# Editing a nanobody against thioredoxin domain-containing protein 17

The surface of thioredoxin domain-containing protein 17 from Lymnaeoidea mixes charged side chains, exposed backbone and small nonpolar patches. Its polar groups are already well served by water, so a binder has to replace the interactions it displaces while fitting an uneven shape. The binder here is a 121-residue nanobody, numbered sequentially along its chain rather than by an antibody scheme.

Target sequence: MNMVRTISVHGYEALTKALSGIQGSVYILFSGSQDEYGVSWCPDCVKAEPVINKNLEKAPSDATFIHCHVGDRNYWKKQDNEFRKDPKFLVKCVPTLLKFGSPQRLEEEQLFKDDLIQMMFEED

Starting nanobody: QVQLVESGGGLVQAGGSLRLSCAASGFTVSNSDAHWYRQAPGKEREWVAAIYGSRGVTHYADSVKGRFTISRDNAKNTVYLQMNSLKPEDTAVYYCNVQGLVEYGISIRYWGQGTQVTVSS

Co-folded model of the target and the binder:
Amino acid sequence: MNMVRTISVHGYEALTKALSGIQGSVYILFSGSQDEYGVSWCPDCVKAEPVINKNLEKAPSDATFIHCHVGDRNYWKKQDNEFRKDPKFLVKCVPTLLKFGSPQRLEEEQLFKDDLIQMMFEED
Amino acid sequence: QVQLVESGGGLVQAGGSLRLSCAASGFTVSNSDAHWYRQAPGKEREWVAAIYGSRGVTHYADSVKGRFTISRDNAKNTVYLQMNSLKPEDTAVYYCNVQGLVEYGISIRYWGQGTQVTVSS
């Protein structure tokens, strides 16, 4: 059984709402949103998700994992979108996995690597 | 109150079949993403199958492709895993995982308690 609290949010407002009141370590995965068939427009996000999910049990026991669906491809490509602008996130690409409040992050192909994900969950 | 109750596990001889059920209450599965996972003793949990979106697009792990089928019955609010041509390597506790909406734009993943499948040679 996965011990880490797992939340999915759709869009910037839902992310900011979900972040309020969370205690403990927070990790956020930013991914391209899914279509009506459940397929993300972001192929690397589709590839990364099972690798990340496999390693969630290695996160701190008080951690919260947030899977943030950033929006459709058109929204994401706008360089002035909220995820790219907000100094708390400054997301440049998807997929991105970051530790909230820390400079620690993994981007794109790094998220296909079990050892990098494990190291990120096991660091202070 | 959300509940997921798995059933349908048991002991079966190699080559046999079982159908696992995951009945949901407290939310509707018709458009929810659903997954099956399994965990054998002393091994890491592994993903088995998924069904996504309103159209029900399915995906499978290579180890079960062609033998297992995930499906949904919206009228019964239930997710299924049909397992055919079972092998001793399929022995594990099987867990369903269904994503349920709790607030606009915010969903939580719910897990069942698991059902044991044992495949004898």

All structures are predicted, and every binding outcome is computed from them rather than measured. Each variant is built on the best design so far, called the parent, and compared with it.

## 1. D33H

Binder Asp33 in CDR1 becomes histidine. The starting design has no reliable pose, so the aspartate has no assignable contacts. Basically, D33H pushes predicted binding downward. The variant cannot be placed reliably either, which leaves the decline unexplained. The parent stays.

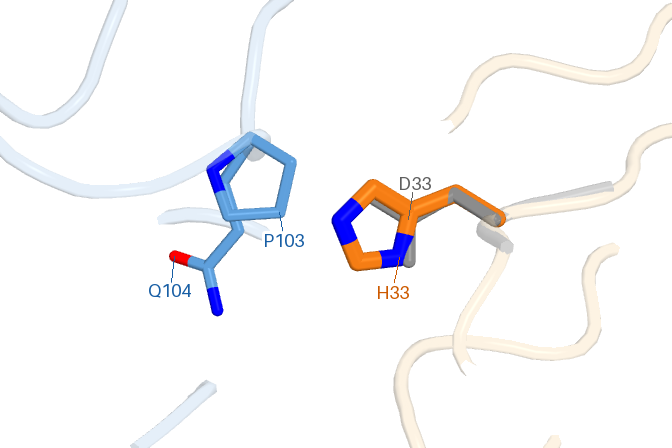
D33H near target Pro103 and Gln104, with the old binder laid onto the new pose, the old side chain gray, the new one orange and target residues blue. Only one of the repeated predictions is pictured each time, with dashes for its possible hydrogen bonds; the description keeps to bonds found in a majority of the models.

## 2. R109Q

Binder Arg109 in CDR3, also without known partners, becomes neutral glutamine. With R109Q, the model suggests the binder may well hold the target less avidly. The pose remains uncertain, so the loss cannot be tied to a contact. The edit is dropped.

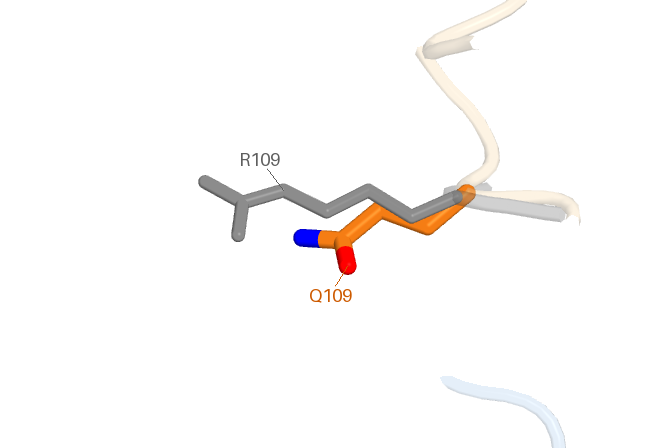
R109Q, with the old binder laid onto the new pose and no target residue close enough to draw.

## 3. G53F

Binder Gly53 in CDR2, whose contacts are likewise undefined, gains a phenyl-bearing side chain. As long as G53F is included, the binder is expected to underperform the parent. No trustworthy complex emerges to show why, and glycine stays.

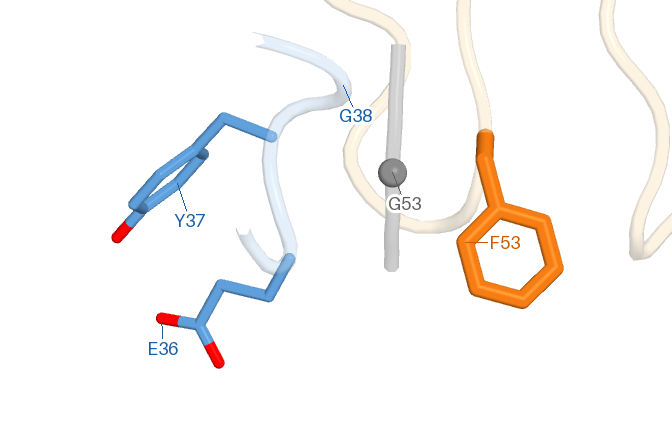
G53F beside target Glu36, Tyr37 and Gly38.

## 4. Y52R

Binder Tyr52 in CDR2 has no established partner and is replaced by arginine. Predicted affinity following Y52R turns out far higher. A confident pose appears, with Arg52 forming a salt bridge to Glu49 on a target helix. The long, positive side chain probably supplies an anchor that neutral tyrosine cannot. This variant becomes the parent.

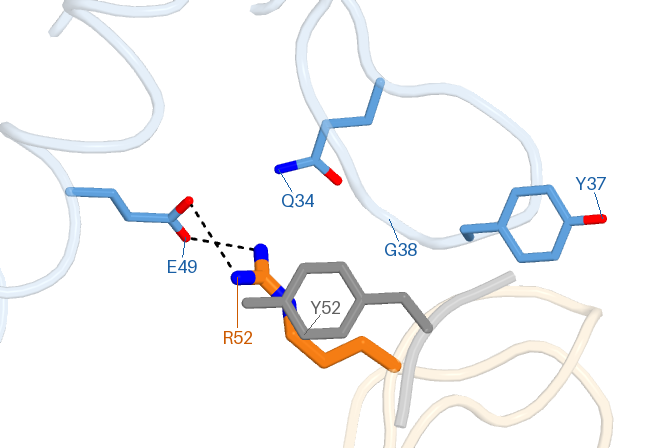
Y52R with target Gln34, Tyr37, Gly38 and Glu49.

## 5. R55K/V57Y

Both edits lie in CDR2, facing a target loop. Binder Arg55 makes a backbone-to-backbone hydrogen bond and a salt bridge with target Glu36, and lies against Glu36 and Tyr37. Binder Val57 also rests on Tyr37. In the model, R55K/V57Y likely makes the nanobody a tighter binder than the parent.

Lys55 keeps the backbone bond and packing but loses the salt bridge, while Tyr57 takes over the contact with Tyr37. A broader aromatic surface may help, though neither edit can be credited alone. Both are carried forward.

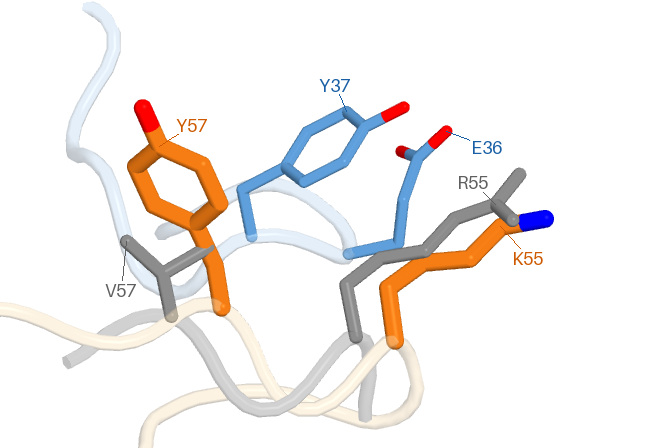
R55K/V57Y against target Glu36 and Tyr37.

## 6. S107R

Binder Ser107 in CDR3, which hydrogen-bonds backbone to backbone with Ser8 on a target strand, becomes arginine. Basically, S107R pushes computed binding sharply downward. The pose is no longer dependable. Backbone pairing holds two chains close together, and a large side chain may not fit alongside it. Serine stays.

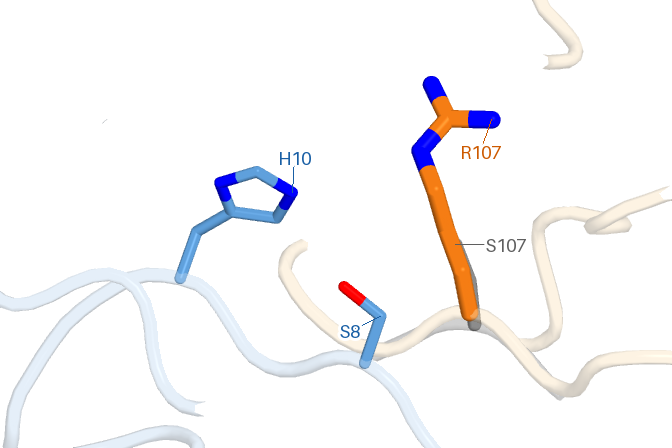
S107R near target Ser8 and His10.

## 7. I106Y

Binder Ile106 in CDR3 nestles against target Val9 on the strand and Ala14, Lys17 and Ala18 on a helix. With I106Y, the binder may well bind far less avidly, according to the prediction. Confidence in the complex is lost. This largely nonpolar patch probably suits a compact aliphatic group better than a long ring tipped with a hydroxyl. The parent stands.

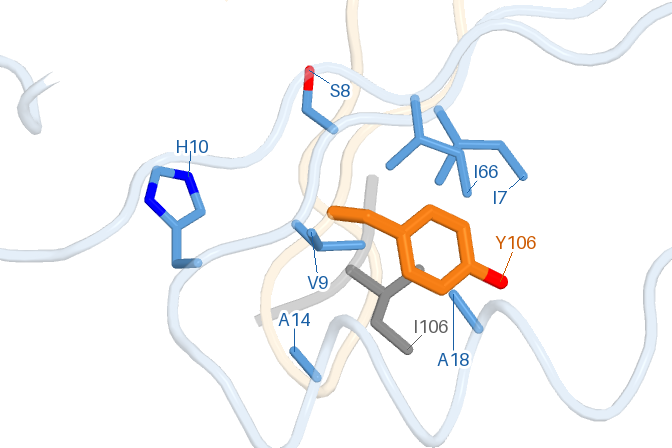
I106Y, laid onto the earlier pose, among target residues including Val9, Ala14 and Ala18.

## 8. S54A

Binder Ser54 in CDR2 shares a backbone hydrogen bond with target Glu36, and the edit removes its hydroxyl. With S54A included, the binder is predicted to fall short of the parent. Ala54 keeps the same bond, so the contacts do not explain the drop. The hydroxyl may support the loop's shape or hydration. Serine is retained.

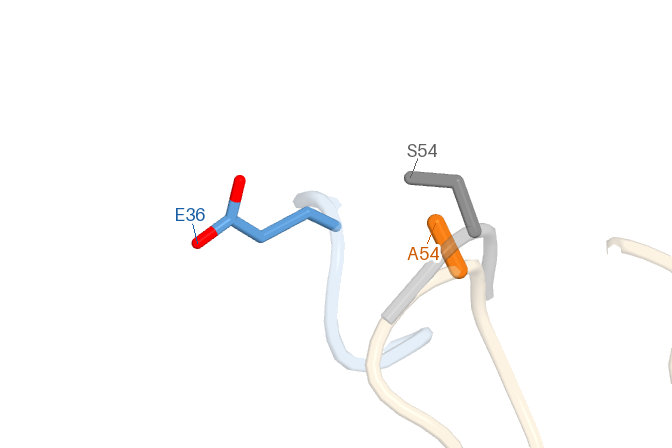
S54A beside target Glu36.

## 9. Y57R

Binder Tyr57, which leans on target Tyr37, becomes arginine. Modelled affinity following Y57R turns out much lower, and the variant has no reliable placement. Valine and tyrosine both pack here, so an uncharged side chain with nonpolar surface seems a better partner for the target's ring. Tyrosine stays.

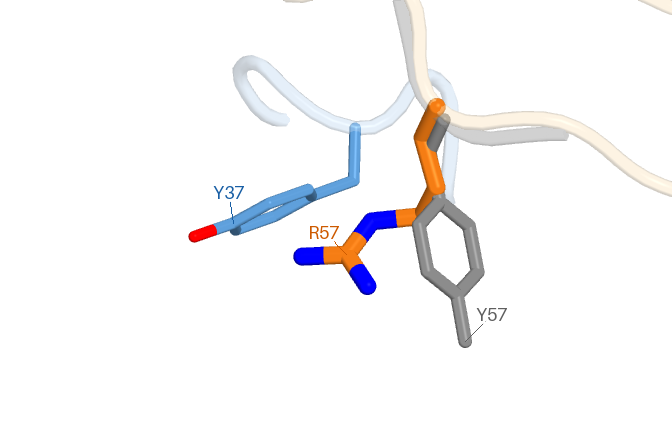
Y57R, laid onto the earlier pose, beside target Tyr37.

## 10. R109Q

This edit returns on a parent with a defined pose, where binder Arg109 lies against target Thr6 and shares a backbone hydrogen bond with it. R109Q likely makes a looser binder than the parent in the model. Gln109 preserves both contacts, but binder Ile106 no longer packs against target Lys17. Arginine may help seat the wider CDR3 segment, and it stays.

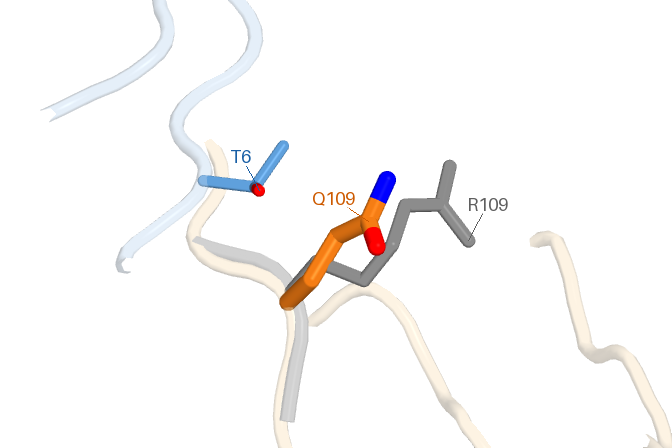
R109Q beside target Thr6.

## 11. S54T

Binder Ser54, backbone-bonded to target Glu36, gains a methyl group as threonine. Basically, S54T leaves predicted binding about where it was. Thr54 holds the same bond. Since threonine is tolerated and alanine does worse, a small hydroxyl-bearing side chain appears useful here. With no clear gain, the parent keeps serine.

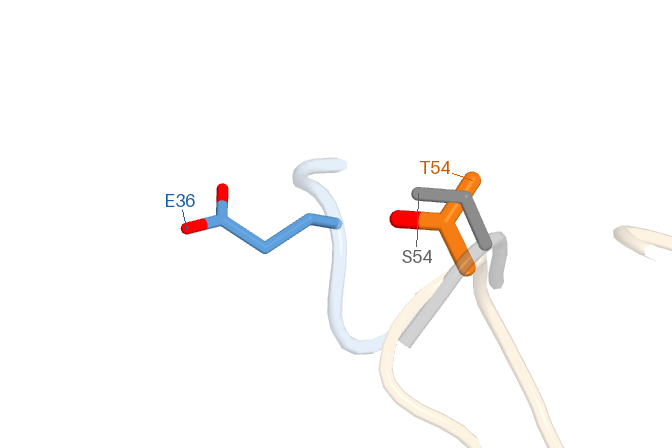
S54T beside target Glu36.

## 12. K55R/S107T

Binder Lys55, which touches target Glu36 and Tyr37 and bonds to the Glu36 backbone, reverts to arginine. Binder Ser107, paired with the backbone of target Ser8, becomes threonine. With K55R/S107T, the binder is expected to grip much less avidly.

The model no longer settles on a pose. Arg55 was compatible with one earlier, which casts suspicion on Thr107, but this variant cannot separate the two. Neither is kept.

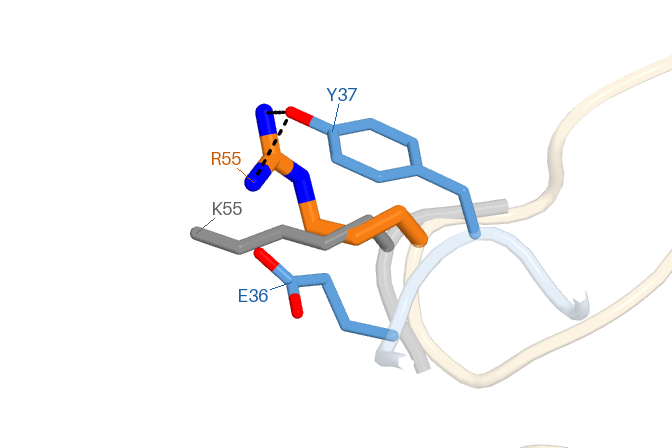
The K55R edit near target Glu36 and Tyr37.

## 13. S54N/I108Y

Binder Ser54 supplies a backbone bond to target Glu36, while binder Ile108 in CDR3 only grazes target Thr6 and Ile7. As long as S54N/I108Y is included, the binder is predicted to trail the parent badly. Its placement becomes uncertain. Both edits add bulk beside backbone-paired segments, and either or both could disturb the fit. The pair is discarded.

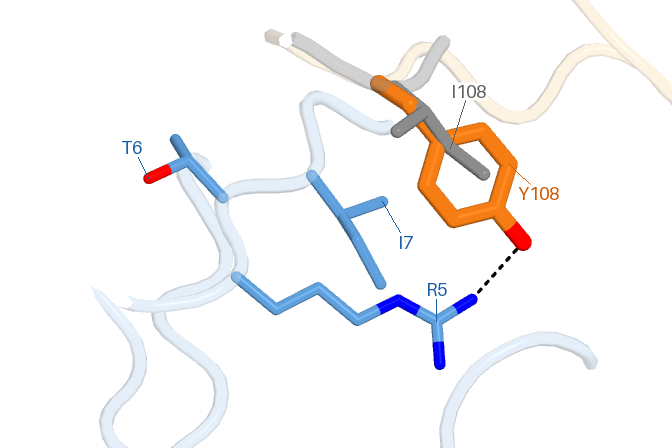
The I108Y edit near target Arg5, Thr6 and Ile7.

## 14. G105P

Binder Gly105 in CDR3 forms a backbone hydrogen bond with target His10 and is changed to proline. Computed affinity following G105P turns out far lower, with no credible pose. Proline lacks an amide hydrogen and restricts backbone angles, either of which could spoil pairing with the strand. Glycine stays.

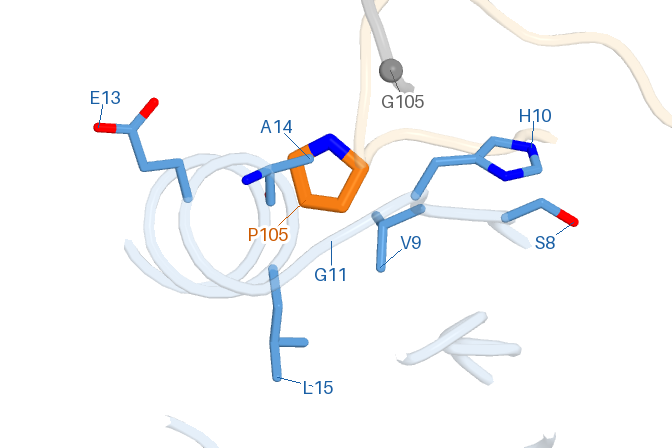
G105P, laid onto the earlier pose, near target residues including Val9, His10 and Gly11.

## 15. G53L

Binder Gly53, which just brushes target Glu36, Tyr37 and Gly38, becomes leucine. By prediction, G53L likely makes a much looser binder than the parent. The complex loses its defined arrangement. Phenylalanine also did worse here, so CDR2 may need glycine's small size or flexibility to approach this loop. The edit is dropped.

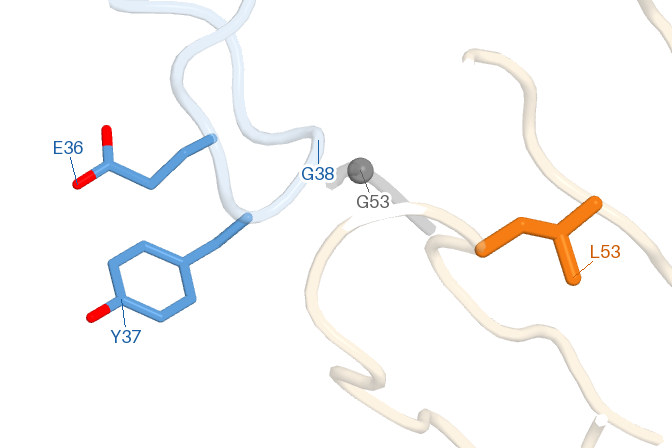
G53L, laid onto the earlier pose, beside target Glu36, Tyr37 and Gly38.

## 16. S107T

Binder Ser107, the backbone partner of target Ser8, becomes threonine with no accompanying edit. Basically, S107T pushes modelled binding steeply downward. Again the pose is unreliable, so this edit alone is enough to account for the result of variant 12. Together with S107R, it suggests a spot too tight for even an extra methyl group. Serine stays.

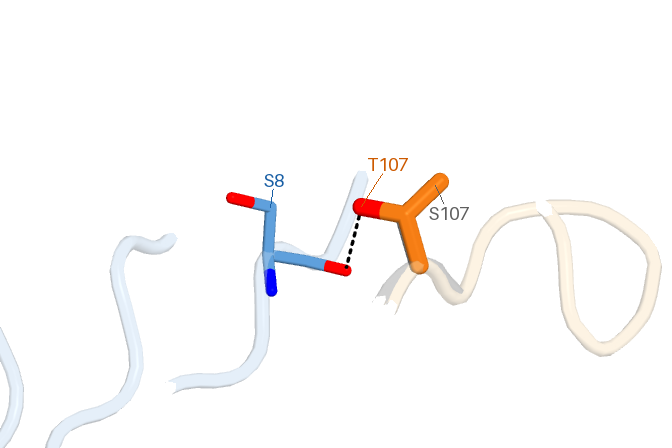
S107T beside target Ser8.

## 17. Q99L

Binder Gln99 in CDR3, which hydrogen-bonds to target Ser8, becomes leucine. With Q99L, the binder may well bind more avidly, the model indicates. Leu99 packs against Ser8 in place of the hydrogen bond, and two framework salt bridges appear: binder Glu44 with target Lys58, and binder Arg45 with target Glu57. The nonpolar contact may let the nanobody settle so that these charges meet. The edit is kept.

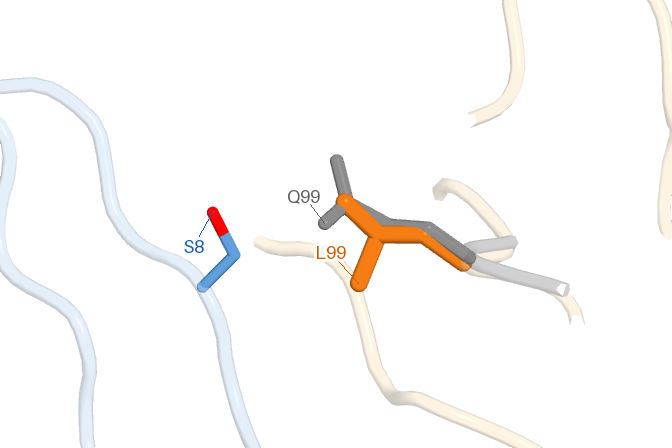
Q99L beside target Ser8.

## The resulting design

The best design overall is variant 17, carrying Y52R/R55K/V57Y/Q99L. It has a confidently modelled interface and is predicted to bind far better than the start.

Final nanobody: QVQLVESGGGLVQAGGSLRLSCAASGFTVSNSDAHWYRQAPGKEREWVAAIRGSKGYTHYADSVKGRFTISRDNAKNTVYLQMNSLKPEDTAVYYCNVLGLVEYGISIRYWGQGTQVTVSS

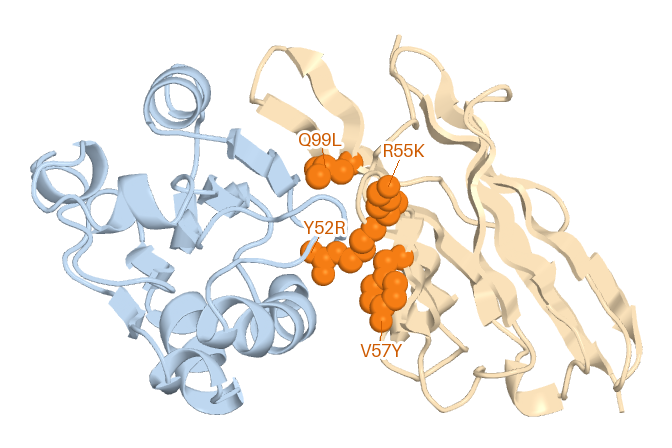
The final complex, with the target pale blue, the binder pale orange and side chains that differ from the start as orange spheres.

## What this target wants

Along the target strand, the predictions favor backbone pairing of binder Gly105, Ser107 and Arg109 with His10, Ser8 and Thr6. They prefer glycine at 105, serine at 107 and arginine at 109, with a compact aliphatic Ile106 on the neighboring nonpolar patch and Leu99 against target Ser8.

In CDR2, they favor a positive Arg52 reaching target Glu49, the largest single gain. The target's Glu36–Gly38 loop is best met by glycine at binder position 53, serine or threonine at 54, and the Lys55/Tyr57 combination.

The framework completes the modelled interface, although it was never edited. Binder Tyr95 and Trp111 cover target Met1 and Met3, and binder Arg45 also touches Met1. Binder Glu44 and Arg45 pair with target Lys58 and Glu57, though Glu44 also sits near the like charge of Glu57.

The predictions disfavor bulk at binder positions 53, 106 and 107, proline at 105, arginine at 57, glutamine at 109 and loss of the hydroxyl at 54.